# Shaping a nanobody against a DUF5666 domain

A binder for this site must cover greasy side chains without stranding the charges beside them. The target, a DUF5666 domain-containing protein from candidate-phyla bacteria, displays isoleucine and methionine on its strands, interspersed with acidic residues that are costly to strip of water.

Target sequence: MTNTDKWEKVEMAPTWDFEESSEMIGTFIITEDKVGPNESKMHTFDVEGSIFGVWGNTVLDDRLKQVQPGDKAKIVYVGLEKSEKSGREYKNFEVYRSKKIGKSDES

Starting nanobody: QVQLQESGGGLVQPGGSLRLSCAASGSTISGKSVGWYRQAPGKQREPVAISASDGTLNYAEPVKGRFTISRDNAQNKVYLQMNSLKPEDTAVYYCWLLDKSIFRFSWGQGTQVTVSS

A model of the two together, with the target as the first chain:
């Protein structure tokens, strides 16, 4: 880095490190499509006041379809599994949505 | 150096309406996701309304049918029309901007909304 240039620190919201903590509990904000050079999905969560991204995959994307903005959800990284069809490894996840005790049906 | 400045908060009686405004500078909002968050005293921040980069609108369940997010890309502004306000809507409301190309999430300074009789 040279002193003759003006530099701006580029900050990105962190992604959740499931290797460090296999369980994430947060409030779902938004899914963005076509994120990054691989045009992947990114699911954004608010975890206790901090914003985290969760990279999508086929399993996680499908399971998050039942989660709406504002829902509290738990994502549990189960581990690497091997596809019987392709033989390729993929990350497997479980997703839970918080039950709303006493809430009536509403549109 | 994205800057988001909210305005339009205040004190309103239950059933009333307010319109929040968010002026962005240092980045265009066109092509980016924008939205509103709120934080009530002693509670975690929660999303309120989202205008996604693809044009999709999303609302949190407690505000569906009562709040409307909109944007004016030419003026670089985001709005939140809040109708049928309830005491539980009392919070500081924050505008946010997500640049998905670098996954940068920016926040405004917040504007206080108080719903009380």

Nothing here was measured in a laboratory: the structures and the effect of every change are computed predictions. Residues are numbered sequentially along each chain, not by an antibody scheme. Each variant is built on, and compared with, the running best, initially the starting nanobody.

## A52L + F103W

With A52L in CDR2 and F103W in CDR3, predicted affinity falls. Binder A52 only grazes target I30, whereas F103 lies against target A13, M42 and G53 and forms a backbone hydrogen bond with A13. The variant cannot be placed reliably on the target. Both side chains grow, so crowding at either position is plausible.

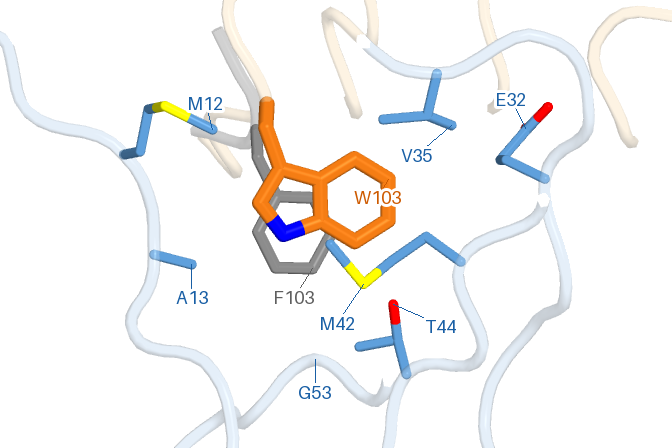
Binder F103W near target A13, M42 and G53, with the old side chain gray, the new one orange and target residues blue. Here and below, any dashes link polar atoms that lie close in one sampled model; the text counts only contacts that most of the models share.

## S53D + N58A

The CDR2 substitutions S53D + N58A leave predicted affinity about level. Binder S53 hydrogen-bonds to target E32, and aspartate replaces that bond with a nearby like charge. Alanine at 58 preserves the contact with target P69, while framework Y37 gains one with target I51, which may offset some repulsion. The starting design stays.

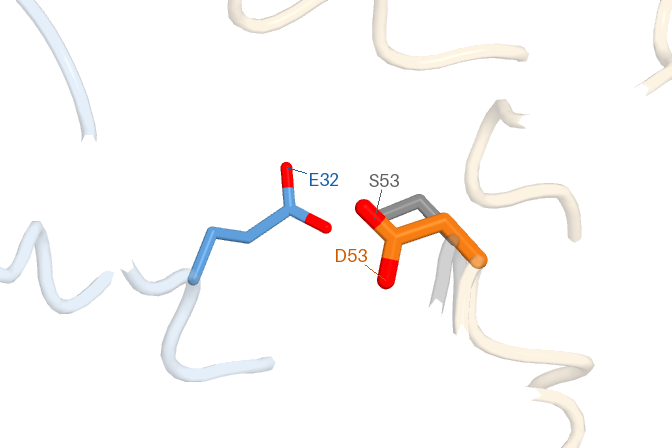
Binder S53D beside target E32.

## S53H

On its own, S53H lowers predicted affinity. The serine's hydrogen bond to target E32 gives way to an uncertain binding arrangement. Histidine can also donate hydrogen bonds, but its ring may be harder to accommodate here than a small side chain.

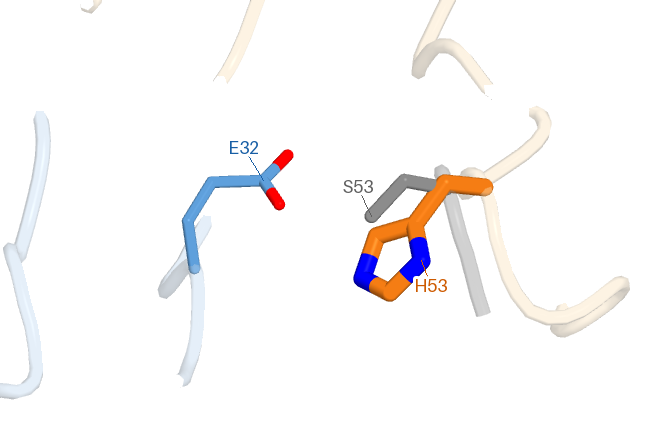
Binder S53H beside target E32.

## S33G + R104Y

Combining S33G in CDR1 with R104Y in CDR3 increases predicted affinity, and this variant becomes the running best. The binder shifts, and the backbones of G33 and S53 now hydrogen-bond to target E32, which S33 had bonded before. Framework R45 gains a salt bridge with target D46, and P47 reaches target P69.

In exchange, binder L98 loosens from target E32, and R104's salt bridge with target E8 disappears, with tyrosine finding no lasting partner. Glycine may let the backbone approach the carboxylate, though neither substitution is tested alone.

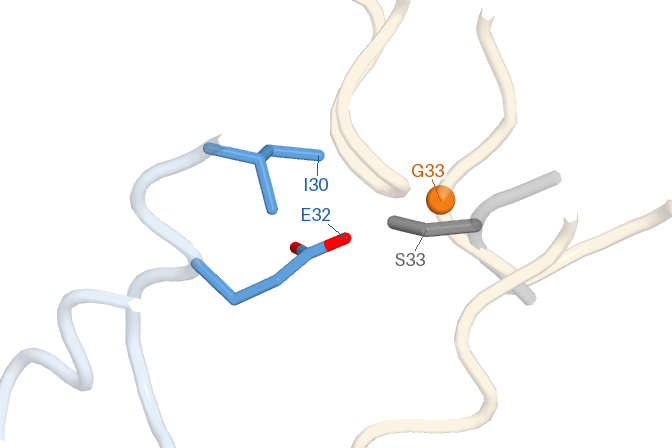
Binder S33G near target I30 and E32.

## L98N

Predicted affinity falls sharply with L98N in CDR3. The leucine makes only glancing contact with target I30, E32 and T44, yet without it the complex is no longer modelled with confidence. A similarly sized amide may be too polar for this space, or leucine may support the loop's shape.

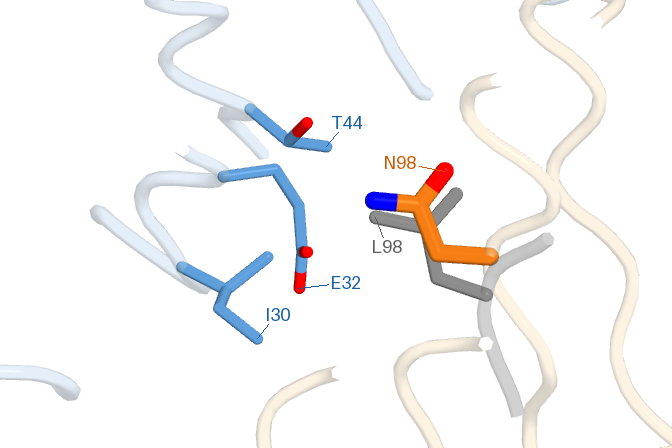
Binder L98N near target I30, E32 and T44.

## L98N + F103G

Pairing L98N with F103G also gives a large decrease in predicted affinity, and no dependable arrangement emerges. Glycine removes the ring that covers target A13, M42, T44, F52 and G53. Since L98N alone already causes a large loss, this variant says little about position 103.

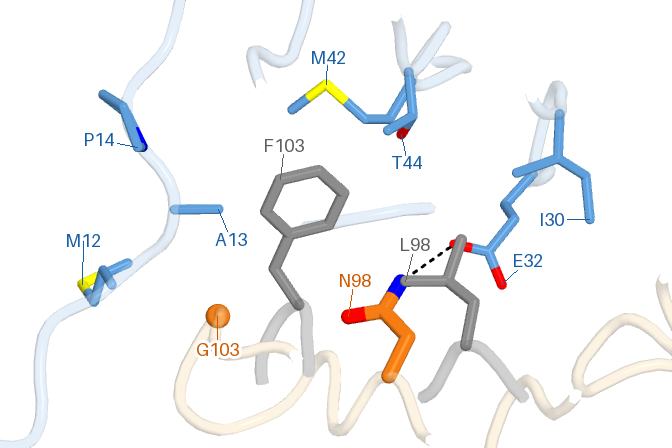
Binder F103G and L98N with target residues including A13, I30, E32, M42 and T44.

## K32R + F103I

For K32R in CDR1 together with F103I, predicted affinity drops steeply and the binder's placement becomes uncertain. Binder K32 only brushes target E32, and arginine keeps its charge. Isoleucine remains hydrophobic but branches next to the backbone, which might spoil the fit around target A13 and M42. Either substitution could be responsible.

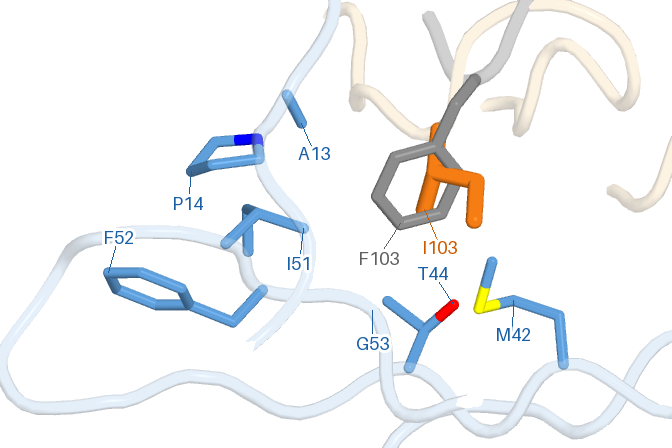
Binder F103I, laid onto the earlier design's pose, near target A13, M42, F52 and G53.

## F105L

The single CDR3 substitution F105L greatly decreases predicted affinity. Phenylalanine rests against target I29 and I51, while the leucine variant has no trustworthy placement. Hydrophobicity alone is evidently insufficient, and the ring's reach and flat face may be needed to cover both isoleucines.

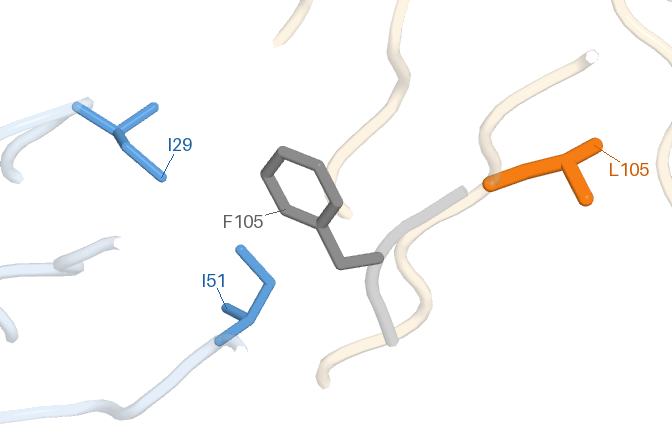
Binder F105L, laid onto the earlier design's pose, beside target I29 and I51.

## G33F + Y59L

When G33F joins Y59L in CDR2, predicted affinity falls a long way. Binder G33 offers its backbone to target E32, and Y59 skims target Q68 and P69. The new complex is too uncertain to read, but a ring replacing glycine could obstruct the approach to the glutamate.

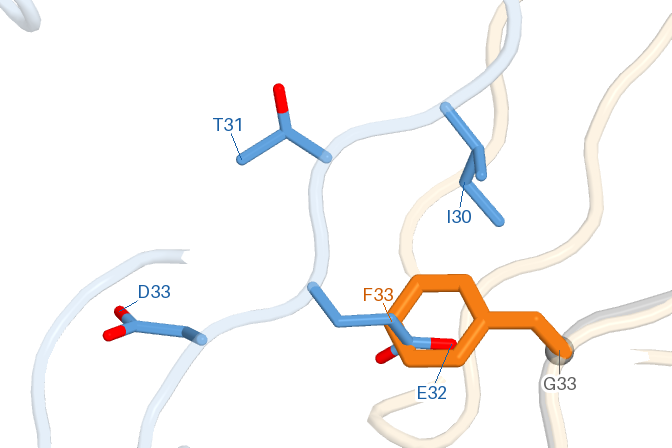
Binder G33F, laid onto the earlier design's pose, near target I30, T31, E32 and D33.

## I50N

With I50N in CDR2, predicted affinity rises substantially, giving a new running best. Isoleucine lies against target I29, I30 and P69. Asparagine keeps the I30 contact and hydrogen-bonds to the backbone of I29. Even a hydrophobic residue has polar main-chain atoms, and satisfying them here appears to be worth more than the packing surrendered.

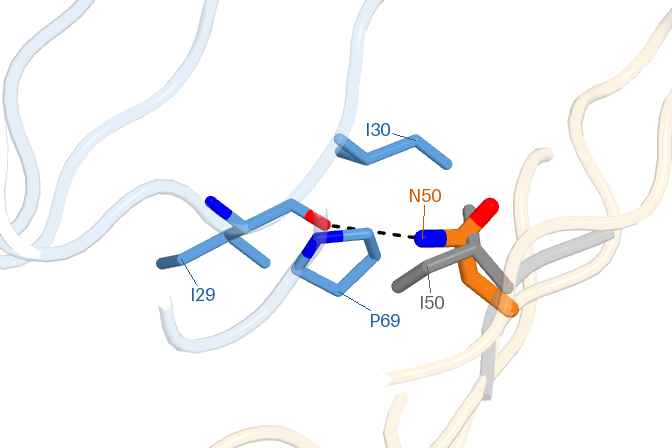
Binder I50N beside target I29, I30 and P69.

## Y59V + F103W

Y59V + F103W decreases predicted affinity. Valine, like tyrosine, stays at the fringe of target Q68 and P69. Tryptophan keeps contact with target A13 and M42 but trades M12, F52 and G53 for E32 and V35, and the backbone bond to A13 is lost.

Binder K100 also leaves target V35, and K64 loses a hydrogen bond to target Q68. The larger ring may displace CDR3, although valine could share the blame.

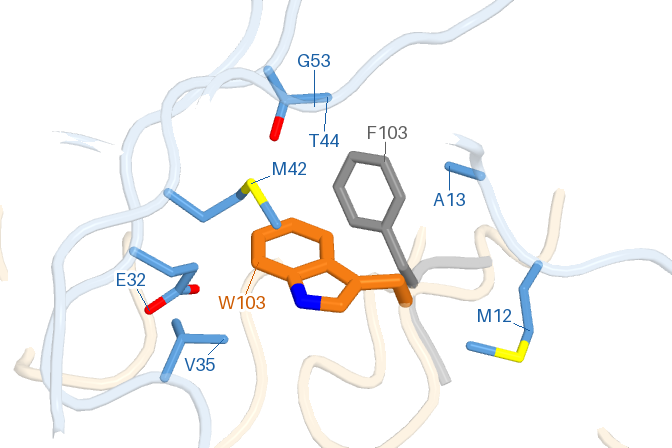
Binder F103W among target M12, A13, E32, V35, M42 and G53.

## S53H + Y59I

A large fall in predicted affinity follows S53H + Y59I. Histidine retains both of the serine's hydrogen bonds to target E32 and adds packing, so these contacts do not explain the result, although S53H was also unfavorable alone. Isoleucine at 59 has no persistent target contact, and binder K64 again loses its bond to target Q68.

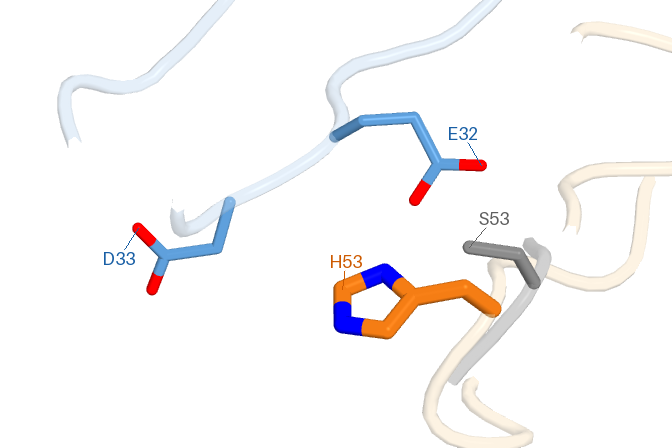
Binder S53H near target E32 and D33.

## N58I + F105W

Introducing N58I + F105W sends predicted affinity far down. Position 58 still meets target P69, and tryptophan keeps target I29 and I51 while adding T44. Only the bond from binder K64 to target Q68 is lost, so the contacts hardly account for the size of the fall. Touching more of the target does not guarantee a better fit.

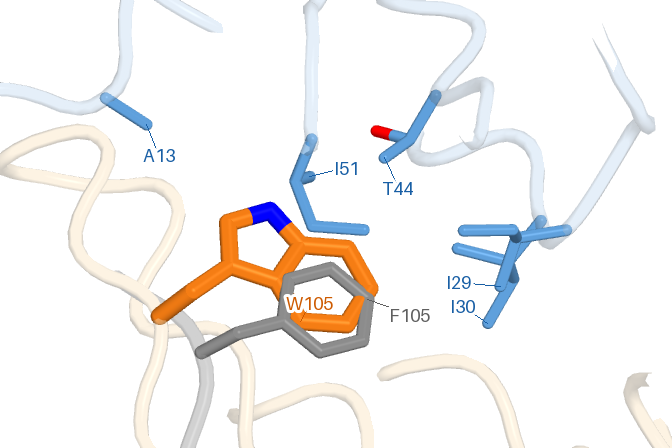
Binder F105W near target I29, T44 and I51.

## L98F + F103M

Predicted affinity rises with the CDR3 pair L98F + F103M, which is carried forward as the running best. Phenylalanine at 98 sits firmly against target E32 and T44, which leucine only grazed. Methionine at 103 gives up target M12, F52 and G53 but preserves the A13 and M42 contacts, including the backbone bond to A13.

Elsewhere, binder K100 gains a salt bridge with target E32, Y104 reaches target M12, and Q3 forms a backbone hydrogen bond to target E8. A flexible methionine may make room for the new ring, but the credit belongs to the pair.

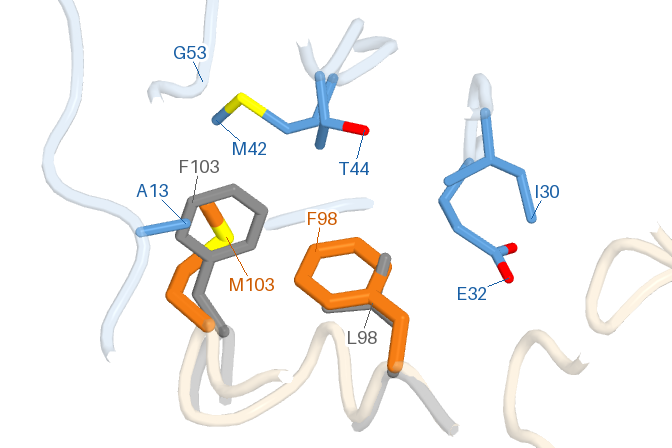
Binder F103M and L98F near target A13, E32, M42 and T44, with the old binder laid onto the new pose.

## G33A + A52S

G33A + A52S leaves predicted affinity essentially unchanged. Alanine touches target E32 in place of glycine's backbone hydrogen bond, and serine stays loosely beside target I30, T31 and E32. Binder Q109 loses its bond to the backbone of target W7. Small additions seem tolerable at both positions, but the running best is retained.

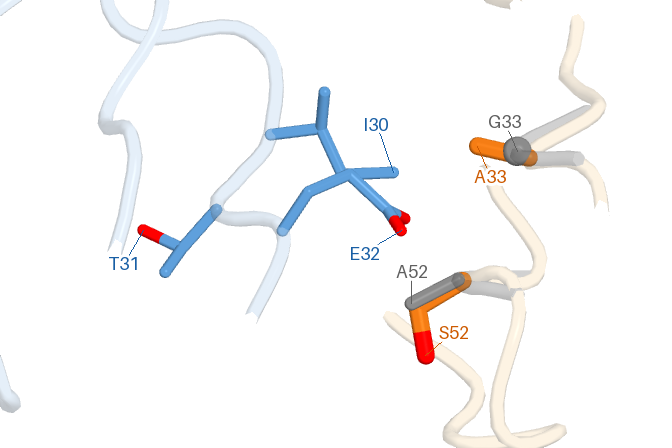
Binder G33A and A52S near target I30, T31 and E32.

## Y104R + F105Y

With Y104R + F105Y, predicted affinity holds about steady, and neither substitution is kept. Arginine lies against target V10 and M12 as tyrosine does, presumably through its hydrocarbon stem. Y105 preserves the backbone bond to target E11 and the contacts with I29, T44 and I51. It adds a hydrogen bond to T44 and packing against E11, while binder W107 loses its E11 contact.

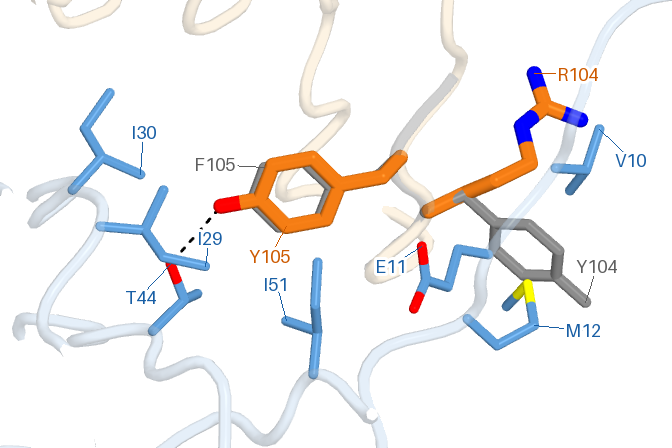
Binder F105Y and Y104R with target V10, E11, M12, I29, T44 and I51.

## G33I + S51G

Under G33I plus S51G in CDR2, predicted affinity decreases markedly and no reliable complex results. Branched isoleucine may crowd target E32 where glycine's backbone bonded to it. Binder S51 has only marginal contact with target I30, but a glycine there could loosen CDR2.

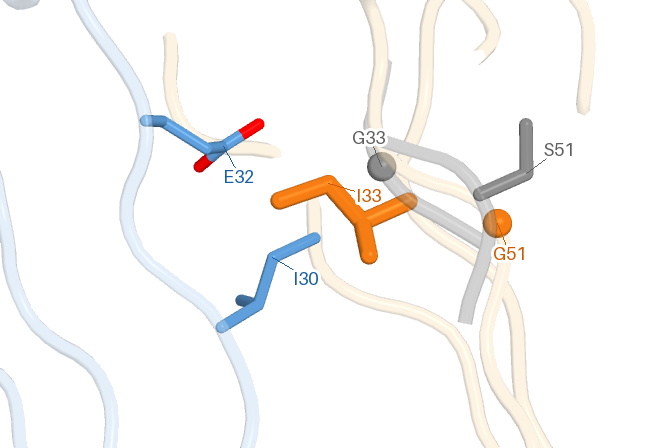
Binder G33I and S51G, with target I30 and E32.

## N50E + A52R

N50E + A52R reduces predicted affinity. Glutamate touches target I30 and P69 but lacks asparagine's hydrogen bond to the I29 backbone, consistent with a need for a donor, which a carboxylate cannot supply. Arginine turns alanine's slight contacts into packing against target I30 and T31 and a bond to the T31 backbone. Meanwhile, binder K64 loses its bond to target Q68, and M103 its packing against target A13.

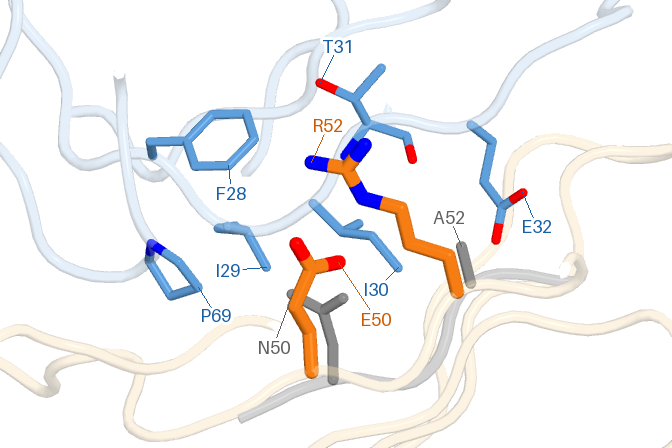
Binder N50E and A52R near target I29, I30, T31 and P69.

## The overall best design

The best design carries S33G + I50N + L98F + F103M + R104Y. Its predicted affinity is far above that of the start, and its interface is modelled with confidence.

Final nanobody: QVQLQESGGGLVQPGGSLRLSCAASGSTISGKGVGWYRQAPGKQREPVANSASDGTLNYAEPVKGRFTISRDNAQNKVYLQMNSLKPEDTAVYYCWLFDKSIMYFSWGQGTQVTVSS

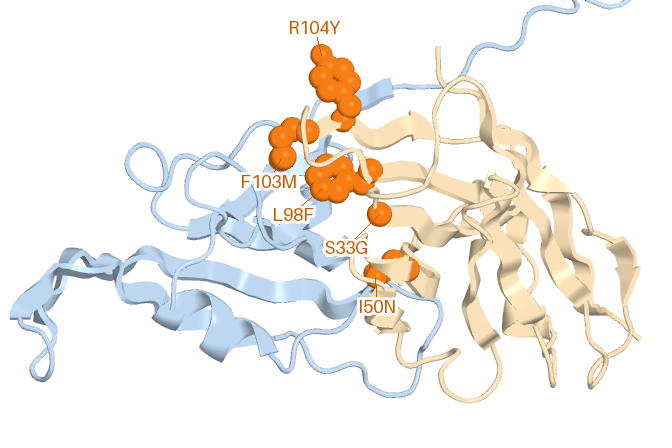
The whole final complex, with the target pale blue, the binder pale orange and side chains that differ from the start as orange spheres.

## What this target wants from a binder

The predictions favor hydrophobic cover for target I29, I30 and I51, shared among binder Y37, P47, W96, F105 and W107. Position 105 suits phenylalanine or tyrosine, whereas leucine is strongly disfavored and tryptophan scores poorly in its one pairing. Phenylalanine at 98 with methionine at 103 is the preferred combination over target T44, A13 and M42. Avoid asparagine at 98, and be wary of tryptophan or isoleucine at 103.

The target's backbone matters too. A short, neutral hydrogen-bond donor at binder 50, reaching the main chain of target I29, gives the clearest single predicted gain. Binder M103, F105 and W107 pair their backbones with target A13, E11 and K9.

Around target E32, the predictions favor glycine or alanine at binder 33 and serine at 53, with K100 supplying the opposite charge. Avoid histidine at 53. Variants with bulky residues at 33 or 52, or an aliphatic residue at 59, all lose predicted affinity, although those substitutions are only seen in pairs. The same caution applies to preserving the bond from binder K64 to target Q68, whose loss repeatedly accompanies a decrease.